The starting design was a 112-residue nanobody (VHH) set against a bacterial protein containing an ABC-type transport auxiliary lipoprotein component domain.

Target: MKNRARFGNISWAFLLTVFFVAACSTTSPVAYYTLNTLPEMQQEIPAAVMDDTLAIGVGPVEFPKFLDRPQIVTRKSQNQIQVSEFHRWAGSFPGDFSRVLAKNISILLPTDRVAVYPWGEQFSPTYRIKLNVEQFDGRLGERVVLEVTWMVTDQEGTNKLLVRKSLIEEPVSEKNYEALVVAESNALATLSRTIVEEIRRLGK

Starting nanobody: EVQLVESGGGLVQAGGSLRLSCVASGIDFFLFYMAWYRQPPGNERDWVATIVRDKEYYADSVKGRFTVSRDNAKNTLYLQMNSLEPEDTATYYCWDLLYLIWGQGTLVTVSS

This is the structural model for those sequences.
Amino acid sequence: MKNRARFGNISWAFLLTVFFVAACSTTSPVAYYTLNTLPEMQQEIPAAVMDDTLAIGVGPVEFPKFLDRPQIVTRKSQNQIQVSEFHRWAGSFPGDFSRVLAKNISILLPTDRVAVYPWGEQFSPTYRIKLNVEQFDGRLGERVVLEVTWMVTDQEGTNKLLVRKSLIEEPVSEKNYEALVVAESNALATLSRTIVEEIRRLGK
Amino acid sequence: EVQLVESGGGLVQAGGSLRLSCVASGIDFFLFYMAWYRQPPGNERDWVATIVRDKEYYADSVKGRFTVSRDNAKNTLYLQMNSLEPEDTATYYCWDLLYLIWGQGTLVTVSS
């Protein structure tokens, strides 16, 4: 009775230990992603060239509800999406879009006076940019599509200075989420250049 | 594909003049923020001049001697260099902020 109980207890403890280790090894880690900004080329731009009078307000940005989620969304077909539980945005996808757009614009004008909506009362934008994103998704190993209608207004937000529709496609170089996020970042860089080009024309 | 191509470099004696050109190709856009940089032999690139919209900016070392200008109809940026000094010897590069690209450079040699 004593030897059988001791042996039985050791056998149960070993089985429980093995089972616990196996359960832990079946869980895949979640990968978190952010959009990339343009590289900063700051070492050669003199401070005298910075336009202290130019201030840009970025936002609000409207997104389709199915894209406003933590999980990265991909297209399976025209009418079907996939939602990844193991590949997620590190924060808000609309928030990351606005952050990267604002940073890219600050690099490209150049100016340090760029803020994301909502900004405080001390920030007085020269131009406001309102965006309605109609599509920003893609297929792994194929392409990303960014379709956005955007508008530039004056300081008060009452006068429409221009309205544009941008349709941007970027290749996804590999069938993985890293390459998808790189392609999405490249699409946003292209949009950033388009917006800056139009803002530059307005300040002419 | 966007490309910048410099030309007009060469050998000149001190006190002389040269005019550099930078032609932008592969783009259909309004030239807006363009700059000239130079790299003296064995040294880092130094800023020379910038044109943004209708404003011109110059490094102190070239102010009064160099003039930057552009012709948007020809997609061309110019650098007129007068009263050249041996210290102006460098490879001159044009640069575009919108696409973050450099030209290939054109060598200017100023002999004493």
């Amino acid at each position: 009775m004593k030897n059988r109980a001791r042996f039985g207890n050791i056998s149960w403890a070993f089985l429980l230990t093995v089972f616990f280790v196996a359960a832990c090894s079946t869980t895949s880690p979640v990968a978190y992603y952010t959009l990339n900004t343009l590289p900063e080329m700051q070492q050669e731009i003199p401070a005298a060239v910075m336009d202290d009078t130019l201030a840009i307000g970025v936002g609000p940005v409207e997104f389709p509800k199915f894209l406003d989620r933590p999980q990265i969304v991909t297209r399976k077909s025209q009418n079907q999406i996939q939602v990844s539980e193991f590949h997620r945005w590190a924060g808000s996808f609309p928030g990351d879009f606005s952050r990267v757009l604002a940073k890219n614009i600050s690099i490209l004008l150049p100016t340090d006076r760029v803020a994301v909506y909502p900004w405080g009362e001390q920030f007085s934008p020269t131009y406001r940019i309102k965006l309605n994103v109609e599509q920003f998704d893609g297929r792994l190993g194929e392409r990303v599509v960014l379709e956005v209608t955007w508008m530039v207004t004056d300081q008060e937000g009452t006068n429409k200075l221009l309205v544009r529709k941008s349709l941007i496609e970027e290749p996804v170089s590999e069938k993985n989420y890293e390459a998808l996020v790189v392609a999405e970042s490249n699409a946003l860089a292209t949009l950033s250049r388009t917006i800056v080009e139009e803002i530059r024309r307005l300040g002419k | 594909e966007v490309q910048l191509v410099e030309s007009g470099g060469g050998l000149v004696q001190a006190g002389g003049s040269l005019r550099l050109s930078c032609v932008a190709s592969g783009i259909d856009f309004f030239l807006f923020y363009m700059a000239w940089y130079r790299q003296p032999p064995g040294n880092e690139r130094d800023w020379v001049a910038t044109i943004v919209r209708d404003k011109e900016y110059y490094a102190d070392s070239v102010k009064g001697r160099f003039t930057v200008s552009r012709d948007n109809a020809k997609n061309t940026l110019y650098l007129q260099m007068n009263s050249l000094e041996p210290e102006d010897t460098a490879t001159y590069y044009c640069w575009d902020l919108l696409y973050l690209i450099w030209g290939q450079g054109t060598l200017v040699t100023v002999s004493s």

Residues are numbered sequentially along each chain, not by an antibody scheme. All complexes were modeled, so structures and binding outcomes alike are predictions rather than measurements.

The nanobody's CDR3 rested on target P39, M41, I45, L108 and P110 and on the helix bearing R193 and E197. CDR1 met target R200, K204, V49 and P110. CDR2 covered target A48 and V49 and formed a salt bridge from its R53 to target D51, while framework W47 lay against target P46. Each mutant was compared with the parent, the best design at that point.

The model suggested that L98I, in CDR3, severely hindered recognition of the target. The leucine had packed against target R193 and E197, with its backbone hydrogen-bonded to R193, whereas the mutant could not be placed with confidence. Isoleucine branches next to the backbone and may have disturbed that arrangement.

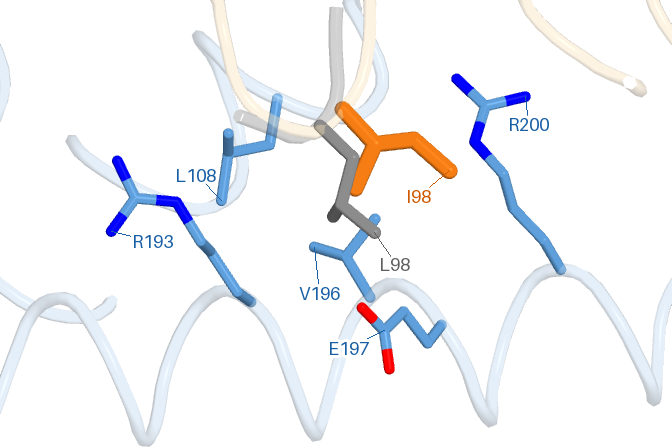
L98I near target L108, R193, V196, E197 and R200, with the old side chain in gray, the new one in orange and target residues in blue. Only one of the repeated predictions is pictured each time, with dashes for its possible hydrogen bonds; a bond that most other predictions lack is treated as absent in the text.

Taken alone, the CDR3 mutant Y99N was predicted to bind less tightly than the parent. The tyrosine had lain against target R193, and no reliable pose emerged with asparagine. A small amide probably could not replace a broad ring alongside the long arginine side chain.

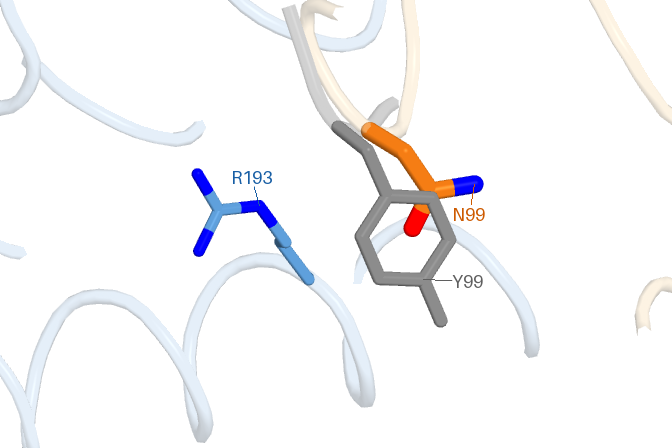
Y99N beside target R193.

For predicted binding, F29R in CDR1 together with L97N in CDR3 was beneficial, and this mutant became the parent. F29 had only grazed target E197, and R29 found no stable partner. N97 exchanged leucine's packing on target L108 and P110 for a hydrogen bond to the backbone of target I107. Binder R53 also left target D51 for the backbone of R200. The asparagine's bond was a plausible source of the gain, but neither mutation was tested separately.

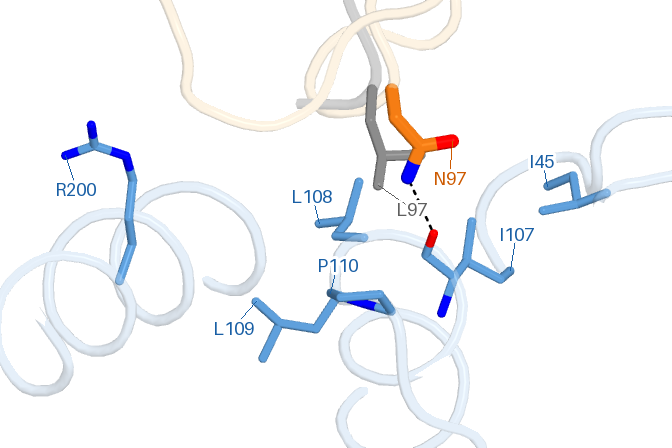
L97N among target I45, I107, L108, L109, P110 and R200.

The CDR1 pair R29Y and F32I hindered recognition in the model. Y29 merely brushed target E197. I32 still met target R200, as the phenylalanine had, but binder R53 lost its bond to that residue's backbone. The smaller side chain at 32 may have covered the arginine less well, although R29Y could also have contributed.

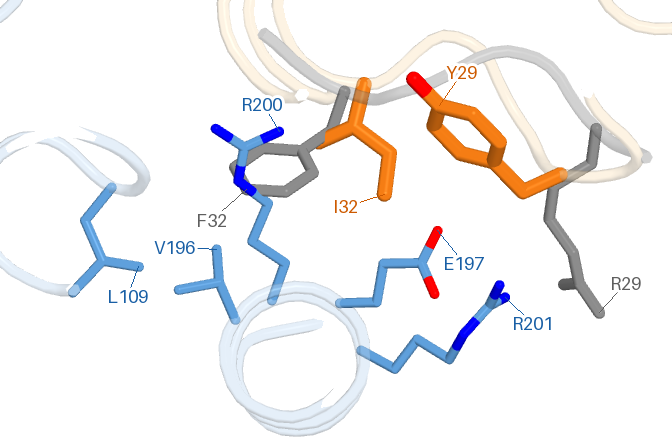
F32I and R29Y with target L109, V196, E197, R200 and R201.

The CDR2 mutant T50F was expected to bind more tightly than the parent and replaced it. Threonine had reached only target V49, whereas phenylalanine spanned I45, P46 and V49. Covering this nonpolar patch apparently outweighed the loss of packing between binder L98 and target E197, and a new like-charge approach of binder D46 to target E44.

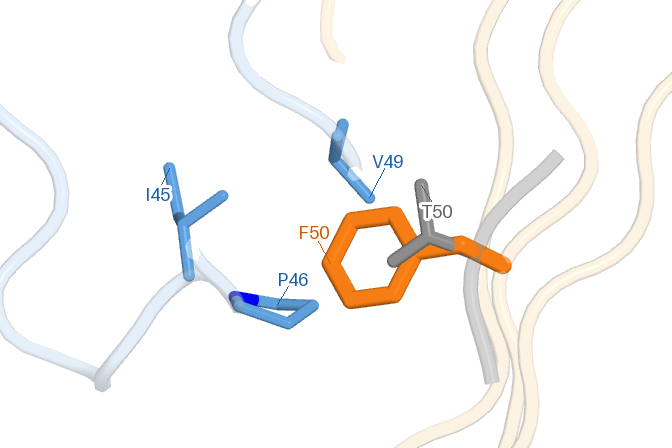
T50F against target I45, P46 and V49.

Combining R53T in CDR2 with N97D in CDR3 was computed to be highly detrimental to binding, and the pose became uncertain. In the parent, R53 had hydrogen-bonded to the backbone of target R200 and packed on K204, while N97 bonded to the backbone of target I107 and L108. Threonine lacks arginine's reach, and aspartate cannot donate hydrogen bonds to backbone carbonyls, so either change could have been responsible.

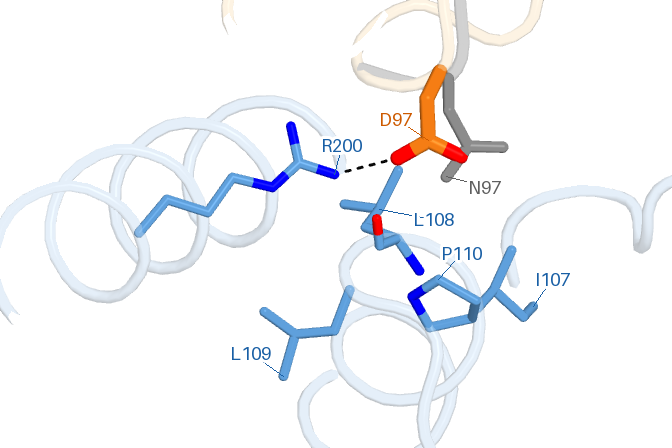
N97D near target I107, L108, L109, P110 and R200.

The model indicated that V52F, in CDR2, impaired recognition. Valine had made only glancing contact with target V49, and the ring reached L109 and P110 instead. Despite added CDR1 packing, binder Y33 lost target V49 and binder R53 lost its packing on K204. The extra bulk may have displaced its neighbors.

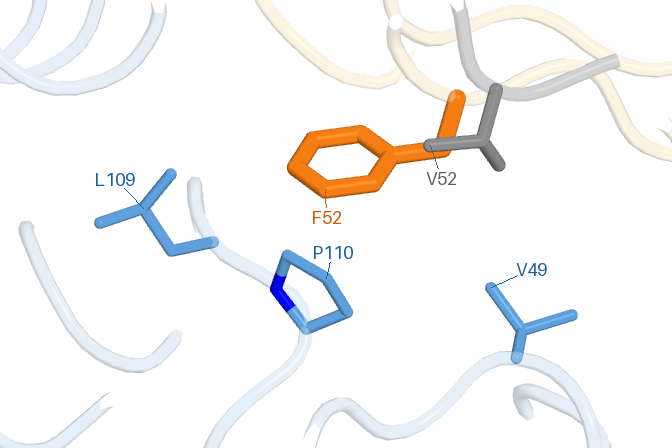
V52F with target V49, L109 and P110.

On its own, the L98Y mutant was predicted to bind about as tightly as the parent, which was retained. Tyrosine preserved leucine's interactions with target R193 and added packing and a hydrogen bond to E197. These gains were perhaps offset as binder F32 and Y99 lost their packing on target R200 and R193, respectively. Like leucine, and unlike isoleucine, tyrosine is unbranched at its first side-chain carbon.

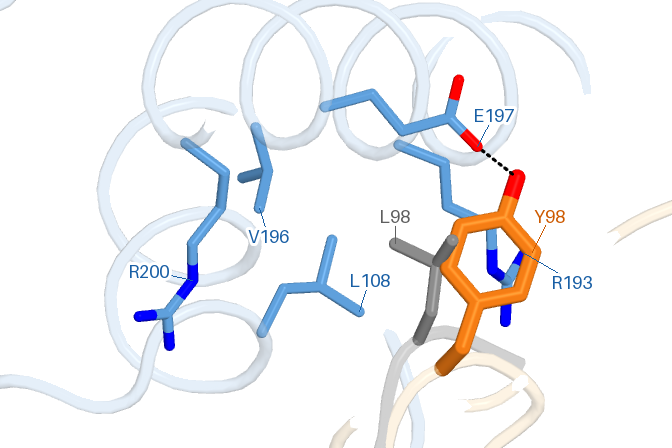
L98Y beside target L108, R193, V196, E197 and R200.

Y33G in CDR1 with Y57R in CDR2 was strongly detrimental to modeled binding. Glycine gave up the tyrosine's packing on target V49, L109 and P110, while R57 stayed on target A48 and V49 and added a bond to the A48 backbone. A salt bridge that binder R29 made with target E197 in this parent also disappeared. Removal of the ring at 33 seemed the likelier cause, though it was not isolated.

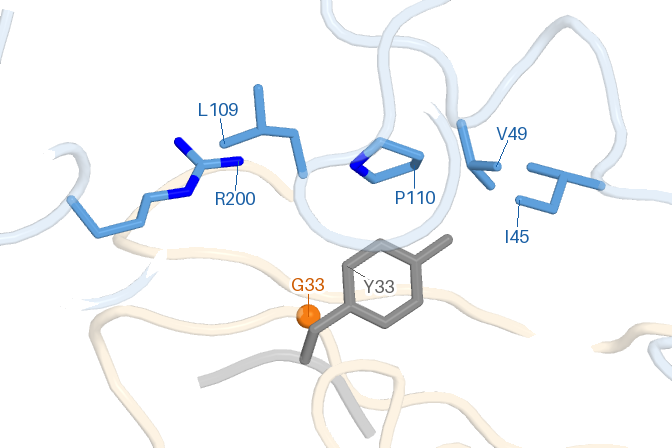
Y33G near target I45, V49, L109, P110 and R200.

According to the model, Y57F combined with L100F in CDR3 greatly hindered recognition. F57 kept the tyrosine's contacts with target A48 and V49. F100 retained target L38, P39 and L108 but lost I107, and framework Y37 lost both target M41 and its bond to the E44 backbone. The ring at 100 may have fitted poorly, but an effect of the missing hydroxyl at 57 could not be excluded.

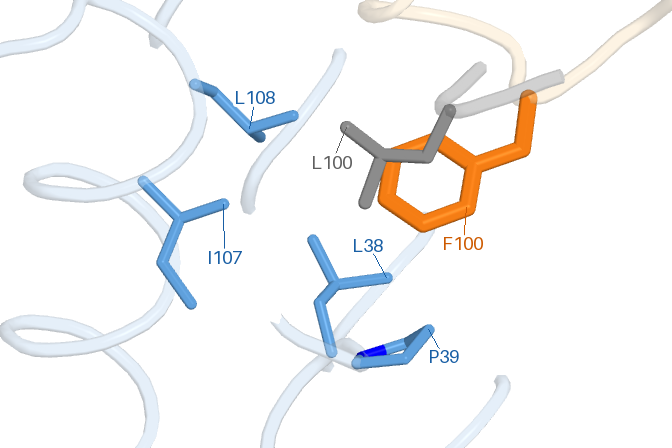
L100F among target L38, P39, I107 and L108.

The single mutant F50Y was expected to bind about as well as the parent and was not carried forward. Tyrosine remained on target P46 and V49 but no longer reached I45, while binder R53 moved from target K204 back to D51. Either aromatic ring appeared adequate for this patch.

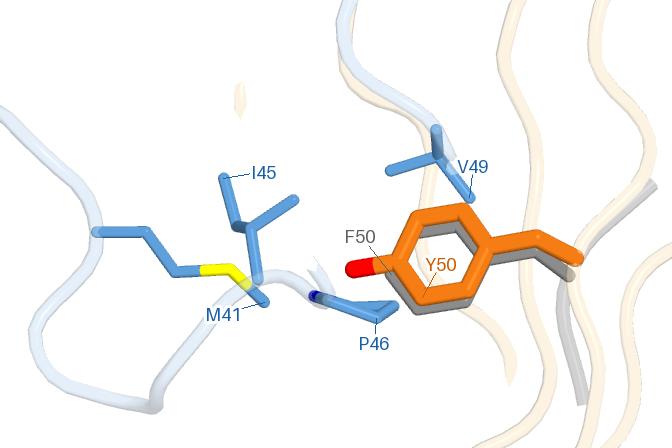
F50Y with target M41, I45, P46 and V49.

For computed binding, Y33R was very detrimental. Arginine kept the tyrosine's packing on target L109 and P110 and hydrogen-bonded to the L109 backbone, but it lost V49 and sat close to target R200. A positive charge on a nonpolar surface, next to another positive charge, probably cost more than the bond returned.

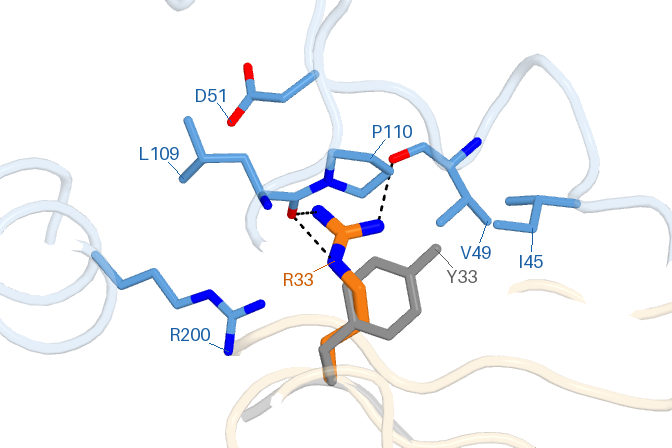
Y33R near target I45, V49, D51, L109, P110 and R200.

The model suggested that F32W greatly enhanced recognition, making this mutant the new parent. Phenylalanine had packed only on target R200. Tryptophan extended to L109 and P110 as well and hydrogen-bonded to the R200 backbone, a bond that its ring NH can supply. Binder Y33 shifted from target V49 to L108, binder V52 settled on V49 and P110, and the R29 salt bridge was lost. The larger ring probably helped by bridging the target's loop and helix.

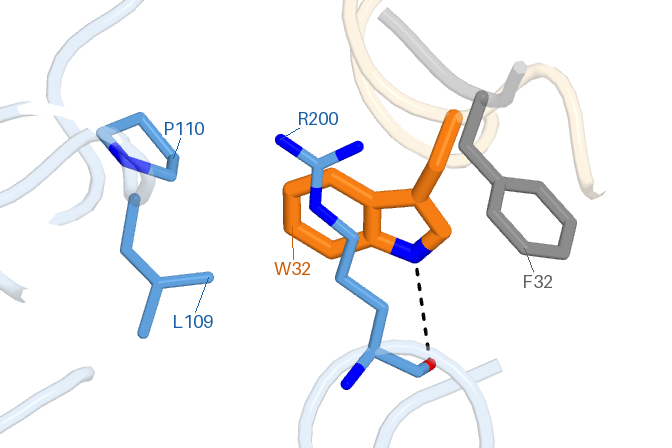
F32W against target L109, P110 and R200.

By itself, the Y99P mutant was predicted to bind less tightly than the parent. Proline kept little of the tyrosine's contact with target R193, and neighboring L98 lost its backbone bond to that residue. As with asparagine, the missing aromatic ring may have mattered, here compounded by proline's constraint on the backbone.

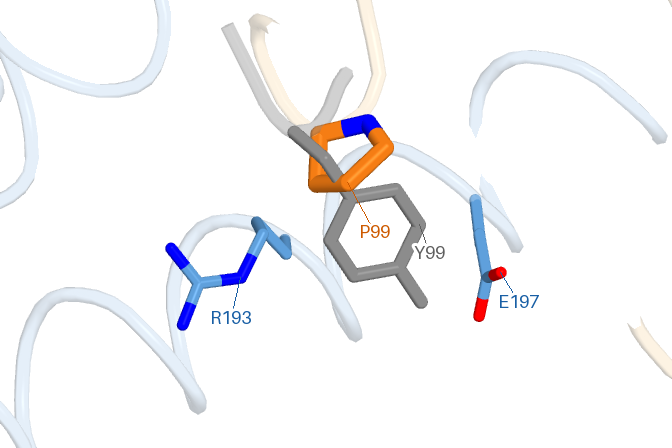
Y99P beside target R193 and E197.

The adjacent mutations W32E and Y33W were highly detrimental to predicted binding. E32 formed a salt bridge with target K204 but surrendered the tryptophan's packing and backbone bond. W33 held target L109 and P110 and traded L108 for V49, while binder R53 lost its bonds to the backbone of target G203 and K204. Charge pairing seemed a poor substitute for the ring at 32, although W33 may have shared the cost.

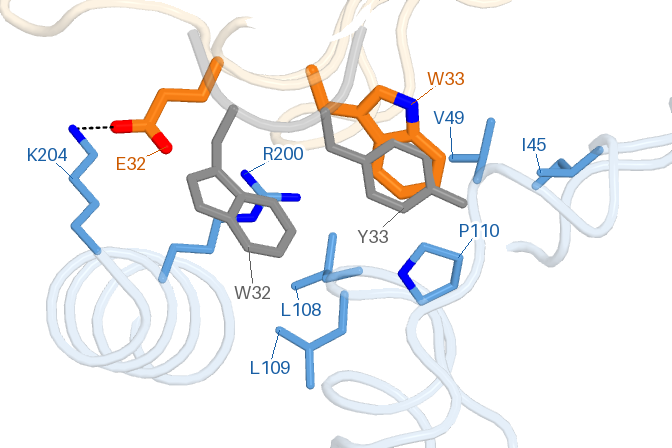
Y33W and W32E with target I45, V49, L108, L109, P110, R200 and K204.

In the model, Y33I with Y57M severely hindered recognition. I33 left target L108, L109 and P110 for V49 and R200, and binder W32 and V52 both lost P110. M57 kept the tyrosine's contacts with target A48 and V49. This pointed to position 33, without clearing the methionine.

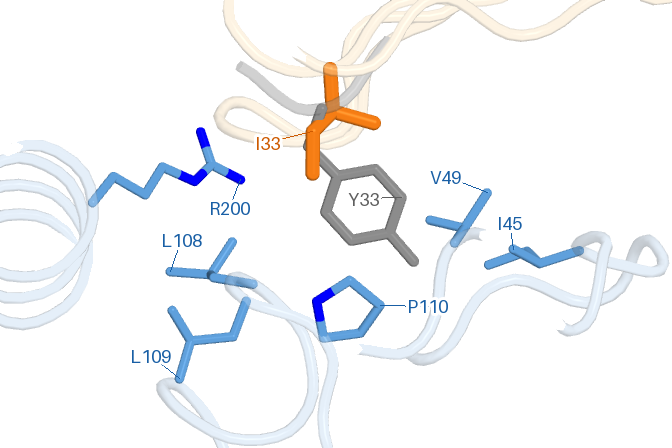
Y33I near target I45, V49, L108, L109, P110 and R200.

The best design overall carried F29R, F32W, T50F and L97N. It had a confidently modeled interface and was predicted to bind far better than the starting nanobody.

Final nanobody: EVQLVESGGGLVQAGGSLRLSCVASGIDRFLWYMAWYRQPPGNERDWVAFIVRDKEYYADSVKGRFTVSRDNAKNTLYLQMNSLEPEDTATYYCWDNLYLIWGQGTLVTVSS

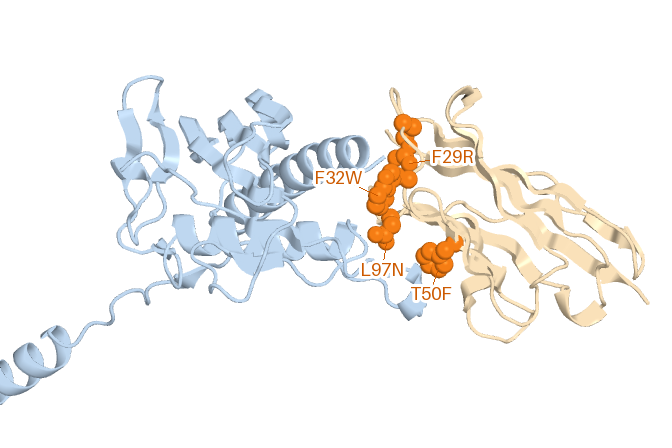
The final complex, with the target in pale blue, the binder in pale orange and side chains that differ from the start as orange spheres.

For this target, the predictions favored aromatic coverage of nonpolar surfaces, supported by hydrogen bonds to the target backbone. They preferred tryptophan at binder position 32, between target L109, P110 and R200, with tyrosine at 33 on L108 to P110. Position 50 was best served by phenylalanine or tyrosine over target P46 and V49. At target R193, they favored leucine or tyrosine at 98, with its backbone bond intact, and tyrosine at 99. The evidence for hydrogen-bond donors at 53 and 97, and for keeping R29, Y57 and L100, came only from paired mutations.

The predictions disfavored arginine at 33 near target R200, extra bulk at 52, isoleucine at 98, and asparagine or proline at 99. New salt bridges and hydrogen bonds were not enough to improve modeled binding when existing aromatic packing was given up.